Designing a minibinder against an EthD domain-containing protein

The target is an EthD domain-containing protein, and the sequence used here may be a single domain of it. The binding site spans a helical surface rich in small and nonpolar side chains, the loop that follows it, and a neighboring strand.

Target sequence: MLRVSGGIGHRGAPPGGRTGLPARRYAARTFPWSPQMIKVSVMYPYRDGARFDHTYYSDTHMPLLSARMGAACLSYTVDKGISGGEPGSTPPYIGMCHIFCDSVEAFNGSFGPHAAEILADIANYTDLAPVMQISEVVVG

Starting binder, 64 residues: SEEELERDLDRLIDEIVRKADNPREFKALFAAYAEKAGKKWNFDALEHFSFYRRAYRRFKEKMR

Computed backbone of the complex, before any changes:
Amino acid sequence: MLRVSGGIGHRGAPPGGRTGLPARRYAARTFPWSPQMIKVSVMYPYRDGARFDHTYYSDTHMPLLSARMGAACLSYTVDKGISGGEPGSTPPYIGMCHIFCDSVEAFNGSFGPHAAEILADIANYTDLAPVMQISEVVVG
Amino acid sequence: SEEELERDLDRLIDEIVRKADNPREFKALFAAYAEKAGKKWNFDALEHFSFYRRAYRRFKEKMR
């Protein structure tokens, strides 16, 4: 199990001159480099016959998550799977969300204190186990 | 240590699964146990997700 402990400078934080998040260290020997925005993807693998309540997910679960994360949740999308890459194919994921944050640290700091509550709520809309990926947004 | 962490998580999952007889109970028990485990072991988001996936898989197996 990998433990991740990181600090990232906030875009909206005033340049107050004190310690910021660790992203500021990346600028020491190069042109100033801003921390990259990140995306947290939570994707539910399609399984024939599995329960997935899309209405609860979009109208109850994701608003709960957003409210708990507060300002660190810059935005999010909630997706309902339509198809895979082949015509007429089932989607690899029945549903997913994408959560945008300034940094991995911002996500961990805002989600972590509420993770138990948020994750426990999954059982209210699905019996699928989610797959999660954290990505750097290279173009957005 | 990682060994202590894994033993502790296995014990907590065993307790959650033993006590939970339906999804409503699983939700409440998981929330309580995961909050304590997350503080004790300083979980990041990936560790929280891993713990949920493990606990829920065991719960589903019991409920079959």

All structures and binding effects described here are inferred by computation rather than observed.

In the starting model, the binder's second helix lays Lys27, Phe30 and Ala34 against the target's helical surface, where Lys27 forms a salt bridge with target Asp121. Its third helix presents Ala45, Leu46, His48, Phe49, Tyr52, Arg53, Tyr56 and Lys60 across the site. Each round makes a mutation in the incumbent, the best binder so far, and only a variant that scores above it takes its place.

1. What does F49L, a swap of ring for branched chain in the third helix, do? It scores below the starting design. Binder Phe49 nestles among the target's Val42, Phe111, Leu119, Pro130 and Met132, whereas the leucine variant cannot be placed reliably. Leucine is also nonpolar, but may be too small to span this patch.

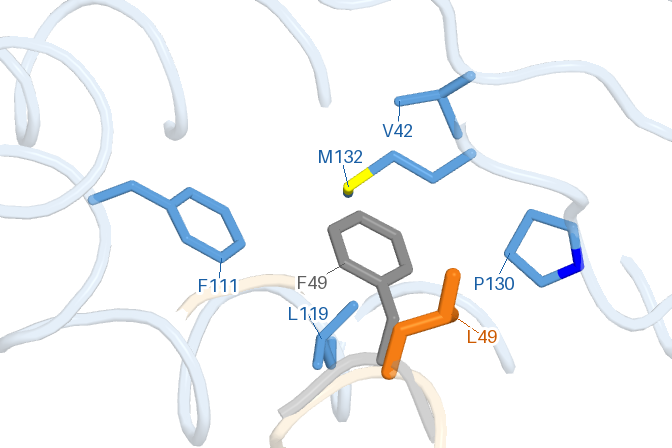
F49L, with the old side chain in gray, the new one in orange, and target Val42, Phe111, Leu119, Pro130 and Met132 in blue. Only one of the repeated predictions is pictured each time, with dashes for its possible hydrogen bonds; the text follows the consensus of the predictions, so the two can differ.

2. Does W41Y, in the second helix, make a difference? The variant scores about level with the incumbent, which stays. Neither tryptophan nor tyrosine keeps a lasting contact with the target, which probably explains the tie.

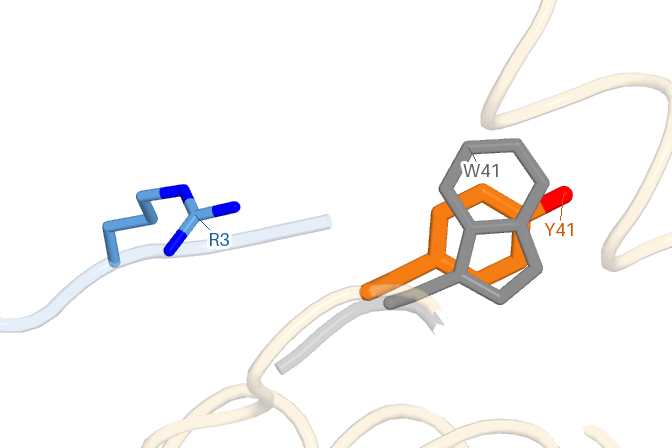
W41Y, shown with target Arg3.

3. How does a positive charge fare in the third helix, with Y52R? The calculation disfavors it. Binder Tyr52 rests on target Leu119 and Ile122, and with arginine no dependable binding arrangement emerges. Those hydrocarbon side chains offer nothing to balance a charge, a likely source of the penalty.

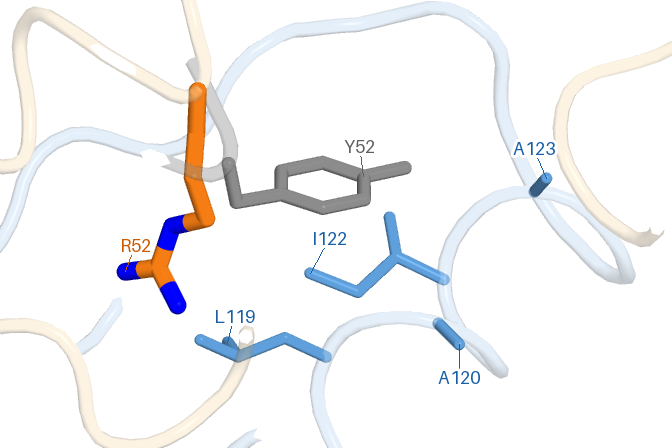
Y52R laid onto the earlier design's pose, with target Leu119, Ala120, Ile122 and Ala123.

4. What about a nonpolar residue at the same position, Y52I? This also scores below the incumbent. The model no longer settles on a placement, so it is unclear whether isoleucine reaches tyrosine's partners, target Leu119 and Ile122. Being nonpolar seems insufficient without the length and flat face of a ring.

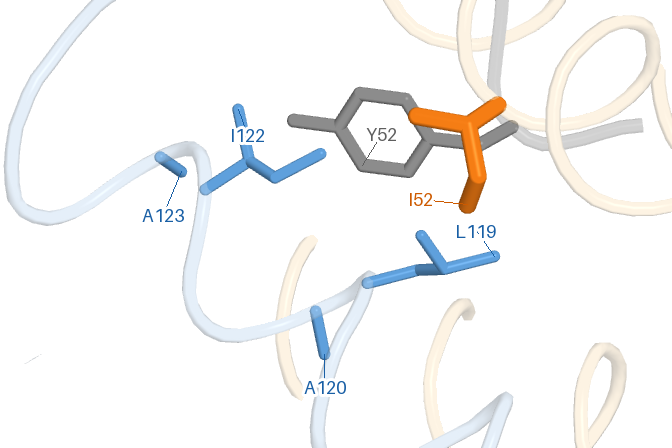
Y52I beside target Leu119, Ala120, Ile122 and Ala123.

5. What happens one helical turn earlier, with H48V? The mutation is disfavored, and the starting design remains the incumbent. Binder His48 lies against target Ala115, while the valine variant's position on the target is uncertain. Valine is shorter and branches close to the backbone, so it may be a poor substitute for histidine's ring.

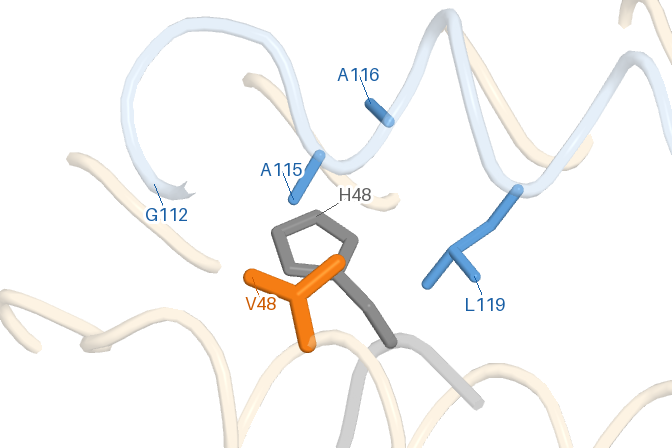
H48V with target Gly112, Ala115, Ala116 and Leu119.

6. What comes of removing a hydroxyl late in the third helix, with Y56F? It scores above the incumbent and is carried forward. Binder Tyr56 touches target Asp127, while Phe56 also reaches Leu128 and Ala129 in that loop. The binder shifts, and its Tyr52 now meets target Pro130. Without a hydroxyl that needs water or a hydrogen-bond partner, the ring can plausibly settle closer to the loop.

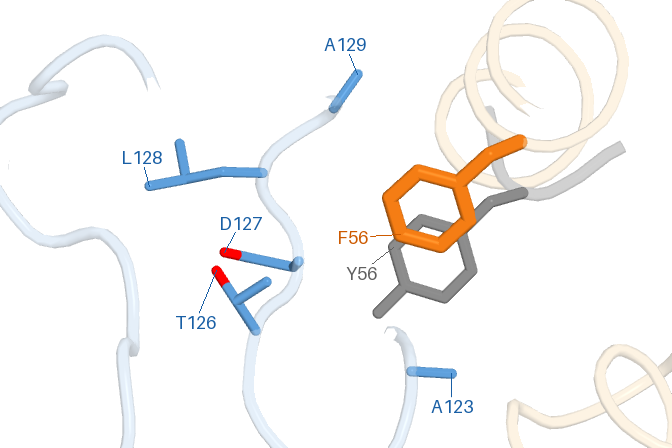
Y56F beside target Ala123, Thr126, Asp127, Leu128 and Ala129.

7. How does Y52L fare in the new incumbent? The calculation strongly disfavors it. Binder Tyr52 now bridges target Leu119, Ile122 and Pro130, and with leucine the complex has no trustworthy geometry. As with isoleucine, a branched chain seems unable to cover the same surface as a ring.

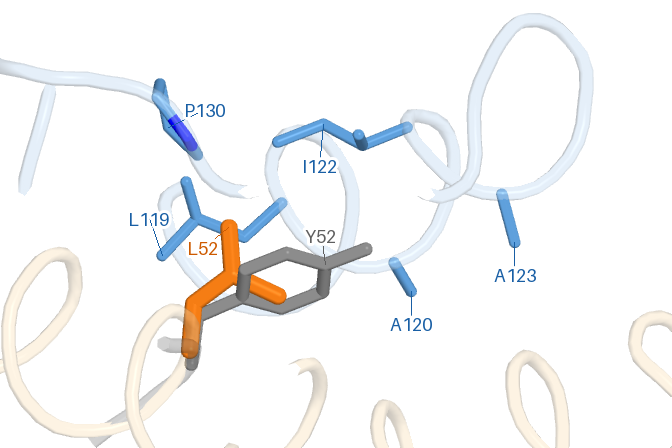
Y52L with target Leu119, Ala120, Ile122, Ala123 and Pro130.

8. What does H48V do with Phe56 now in the binder? Again it scores below the incumbent. This time valine has a defined place, keeping histidine's contact with target Ala115 and adding Leu119. But the binder shifts, parting its Phe30 from target Leu119, its Ala34 from target Ala116 and its Phe49 from target Phe111. Those losses appear to outweigh the local gain.

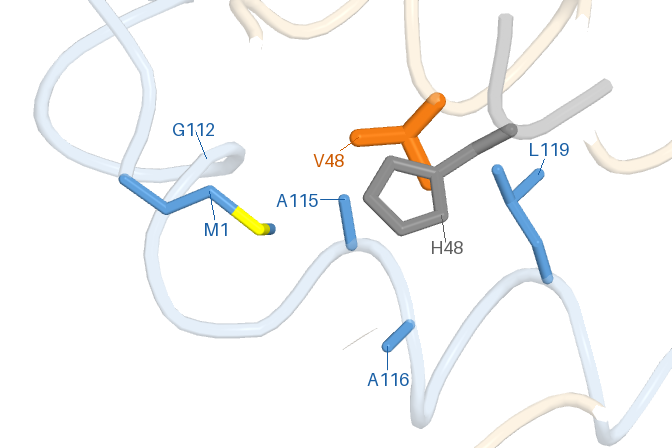
H48V with target Met1, Gly112, Ala115, Ala116 and Leu119.

9. And if that position takes leucine, with H48L? The calculation disfavors this too. Leucine suits a helix better than valine and touches target Ala115 just as histidine does, so the contacts do not explain the drop.

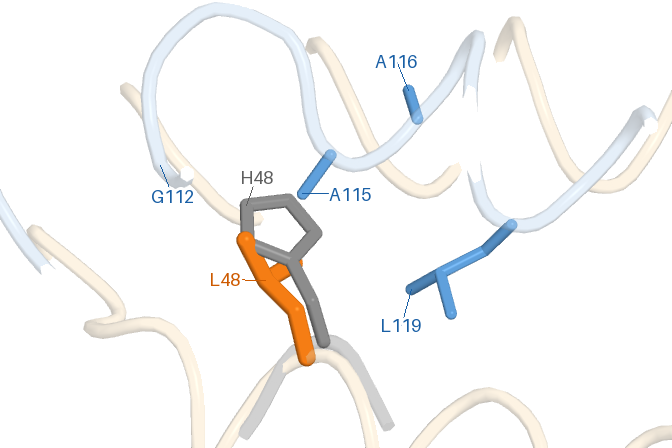
H48L beside target Gly112, Ala115, Ala116 and Leu119.

10. Does reversing a charge in the first helix, E2R, matter? It scores about the same as the incumbent and is not kept. Neither glutamate nor arginine engages the target consistently from this end of the binder, so the charge presumably has little to act on.

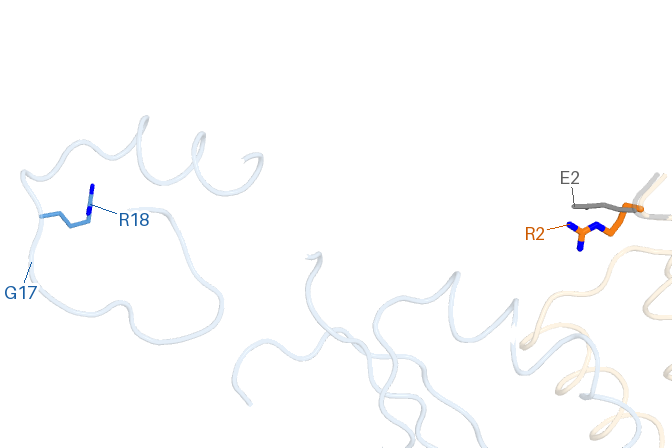
E2R, shown with target Gly17 and Arg18.

11. Back in the third helix, where does H48I land? It scores below the incumbent. Isoleucine preserves the contact with target Ala115, and binder Ala45 gains packing against target Asn108. However, binder Phe30 loses target Leu119, and binder Phe49 loses target Val42 and Phe111. As with valine, the cost may lie in disturbing other parts of the interface.

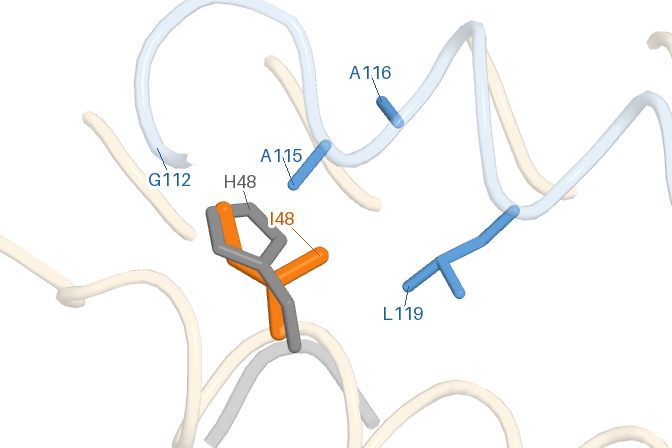
H48I with target Gly112, Ala115, Ala116 and Leu119.

12. What is the effect of trading a ring for a flexible, charged chain in F49K? The variant scores far below the incumbent. Binder Phe49's hold on target Val42, Phe111, Leu119, Pro130 and Met132 gives way to an ill-defined complex. Burying lysine's charge among these nonpolar residues would be expected to weaken binding.

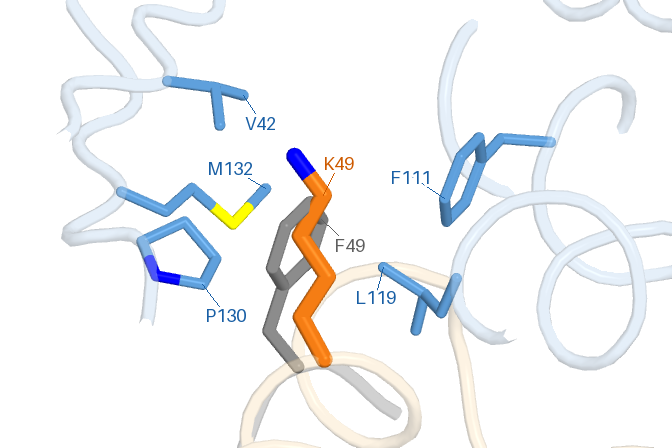
F49K laid onto the earlier design's pose, with target Val42, Phe111, Leu119, Pro130 and Met132.

13. What if that side chain is removed altogether, with F49G? This is heavily disfavored by the calculation. Nothing remains to cover the target patch around Leu119, Pro130 and Met132, and the binder finds no convincing placement. Glycine's flexibility may also loosen the third helix.

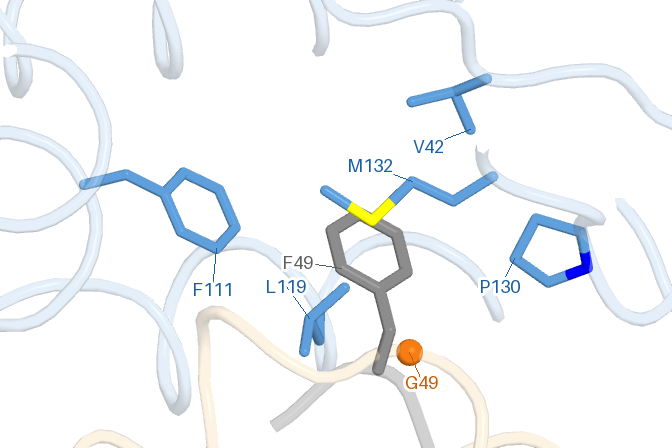
F49G laid onto the earlier design's pose, beside target Val42, Phe111, Leu119, Pro130 and Met132.

14. How does one polar residue compare with another in H48Q? Glutamine scores far below histidine. The incumbent holds its His48 against target Ala115, but the variant cannot be positioned with any certainty. Since polar and nonpolar replacements both fall short, histidine's compact, flat ring may be what suits this spot.

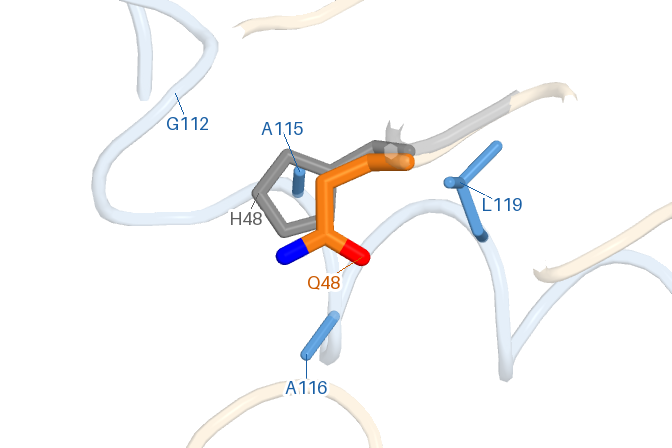
H48Q beside target Gly112, Ala115, Ala116 and Leu119.

15. What follows from Y52F, which removes a hydroxyl in the middle of the third helix? It is strongly favored by the calculation and becomes the incumbent, with Y56F retained. Binder Phe52 touches the same target residues as tyrosine: Leu119, Ile122 and Pro130. Elsewhere, binder Phe49 gains target Val131 but loses Val42 and Phe111, and binder Leu46 leaves target Met132. Binder Phe56 reaches target Ala123, and binder Lys60 forms a salt bridge with target Asp127. A likely reading is that this nonpolar surface prefers a ring without a polar tip, though the surrounding rearrangement may contribute.

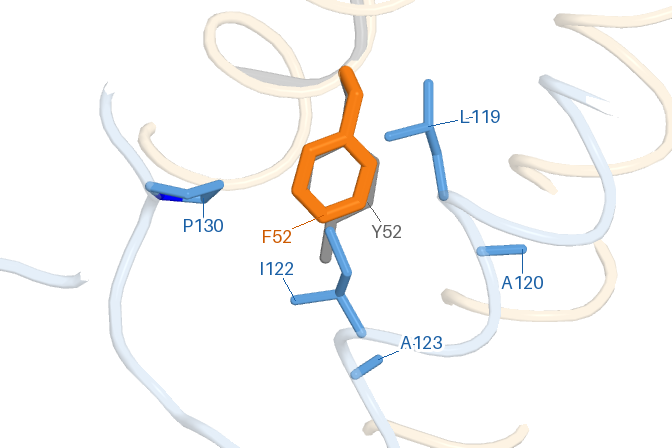
Y52F with target Leu119, Ala120, Ile122, Ala123 and Pro130.

16. How does this incumbent respond to a smaller nonpolar residue, F49V? The result scores far below it. Binder Phe49 covers target Leu119, Pro130, Val131 and Met132, of which valine keeps only Leu119 and Met132. Binder Leu46 regains target Met132, but the salt bridge from binder Lys60 to target Asp127 disappears. Valine seems too short to fill the space.

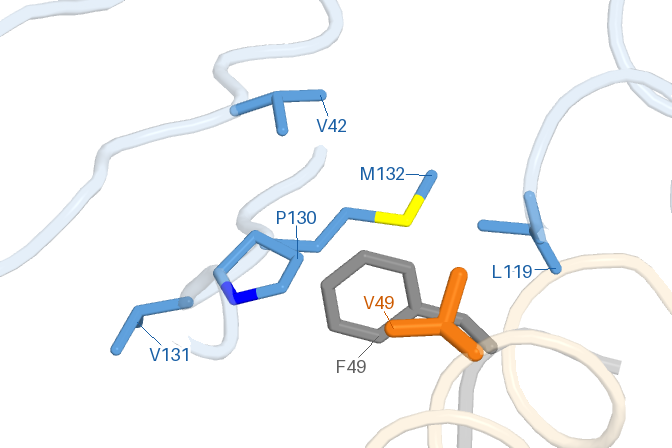
F49V beside target Val42, Leu119, Pro130, Val131 and Met132.

17. What does a neutral amide do in place of a ring, with F52Q? The calculation disfavors it by a wide margin. Binder Phe52 sits on target Leu119, Ile122 and Pro130, while the glutamine variant has no well-defined fit. Glutamine probably lacks both the shape and the nonpolar surface these residues call for.

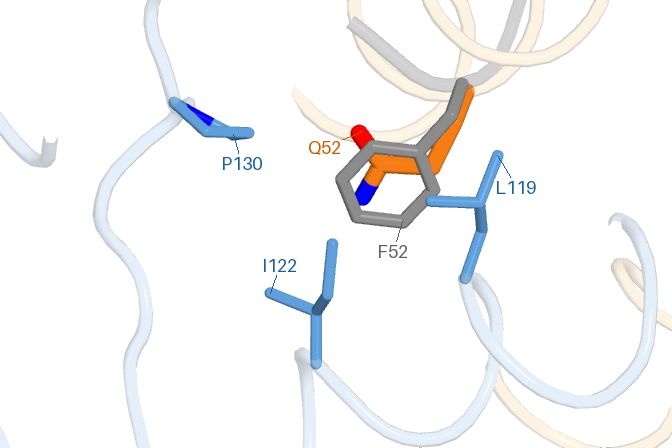
F52Q with target Leu119, Ile122 and Pro130.

18. What happens when K60L removes a charge near the end of the third helix? It scores above the incumbent and is kept. Leucine gives up lysine's salt bridge with target Asp127 but still leans on that residue. Binder Pro23 now meets target Ala123, and binder Phe56 exchanges target Asp127 and Leu128 for Ile122. Salt bridges at an interface's edge often contribute little, so the new nonpolar packing may more than repay the loss.

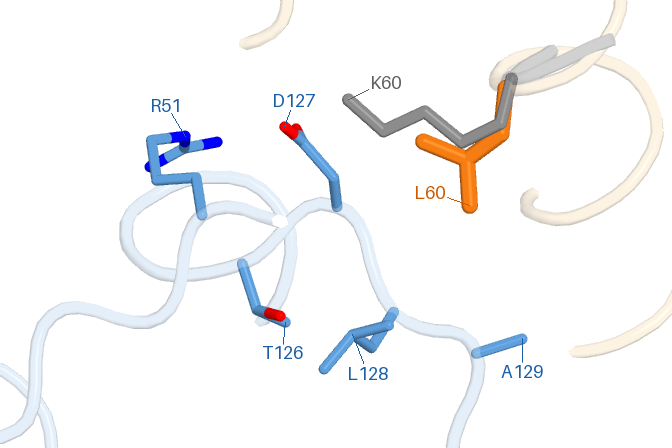
K60L with target Arg51, Thr126, Asp127, Leu128 and Ala129.

The best design overall carries Y52F/Y56F/K60L. It scores far above the starting design, and its interface is predicted with confidence.

Final binder: SEEELERDLDRLIDEIVRKADNPREFKALFAAYAEKAGKKWNFDALEHFSFFRRAFRRFLEKMR

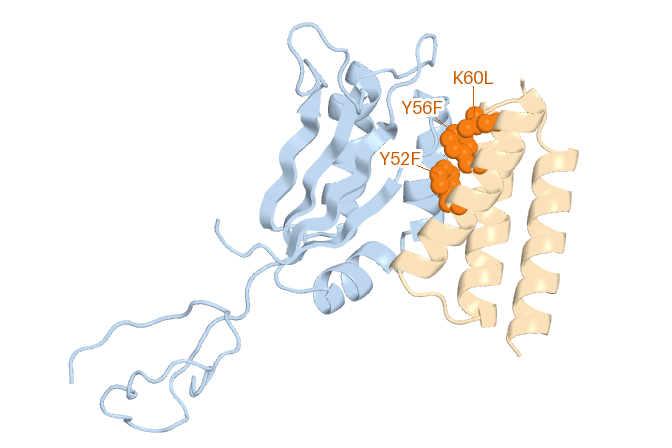
The whole final complex, with the target in pale blue, the binder in pale orange, and the Y52F/Y56F/K60L side chains as orange spheres.

For this target, the predictions favor a row of phenylalanines along the binder's third helix. In the final model, binder Phe49 covers target Pro130, Val131 and Met132; binder Phe52 covers target Leu119, Ile122 and Pro130; and binder Phe56 covers target Ile122, Ala123 and Ala129. Phenylalanine is preferred to tyrosine at both 52 and 56. Flanking this row, the calculation favors histidine at 48, against target Ala115, and leucine over lysine at 60, against target Asp127.

The modelled interface also includes binder Phe30 and Ala34 on target alanines, the salt bridge from binder Lys27 to target Asp121, and hydrogen bonds from binder Ala45 and Arg53 to target Asn108 and Pro130, respectively. No round tests their importance. The mutations at binder positions 2 and 41, which lack stable target contacts, change little.

The predictions argue against smaller or charged residues at binder position 49, branched, polar or charged replacements for the ring at 52, and valine, leucine, isoleucine or glutamine at 48. Above all, they favor flat, nonpolar rings against the surface where the target's helix, loop and strand meet.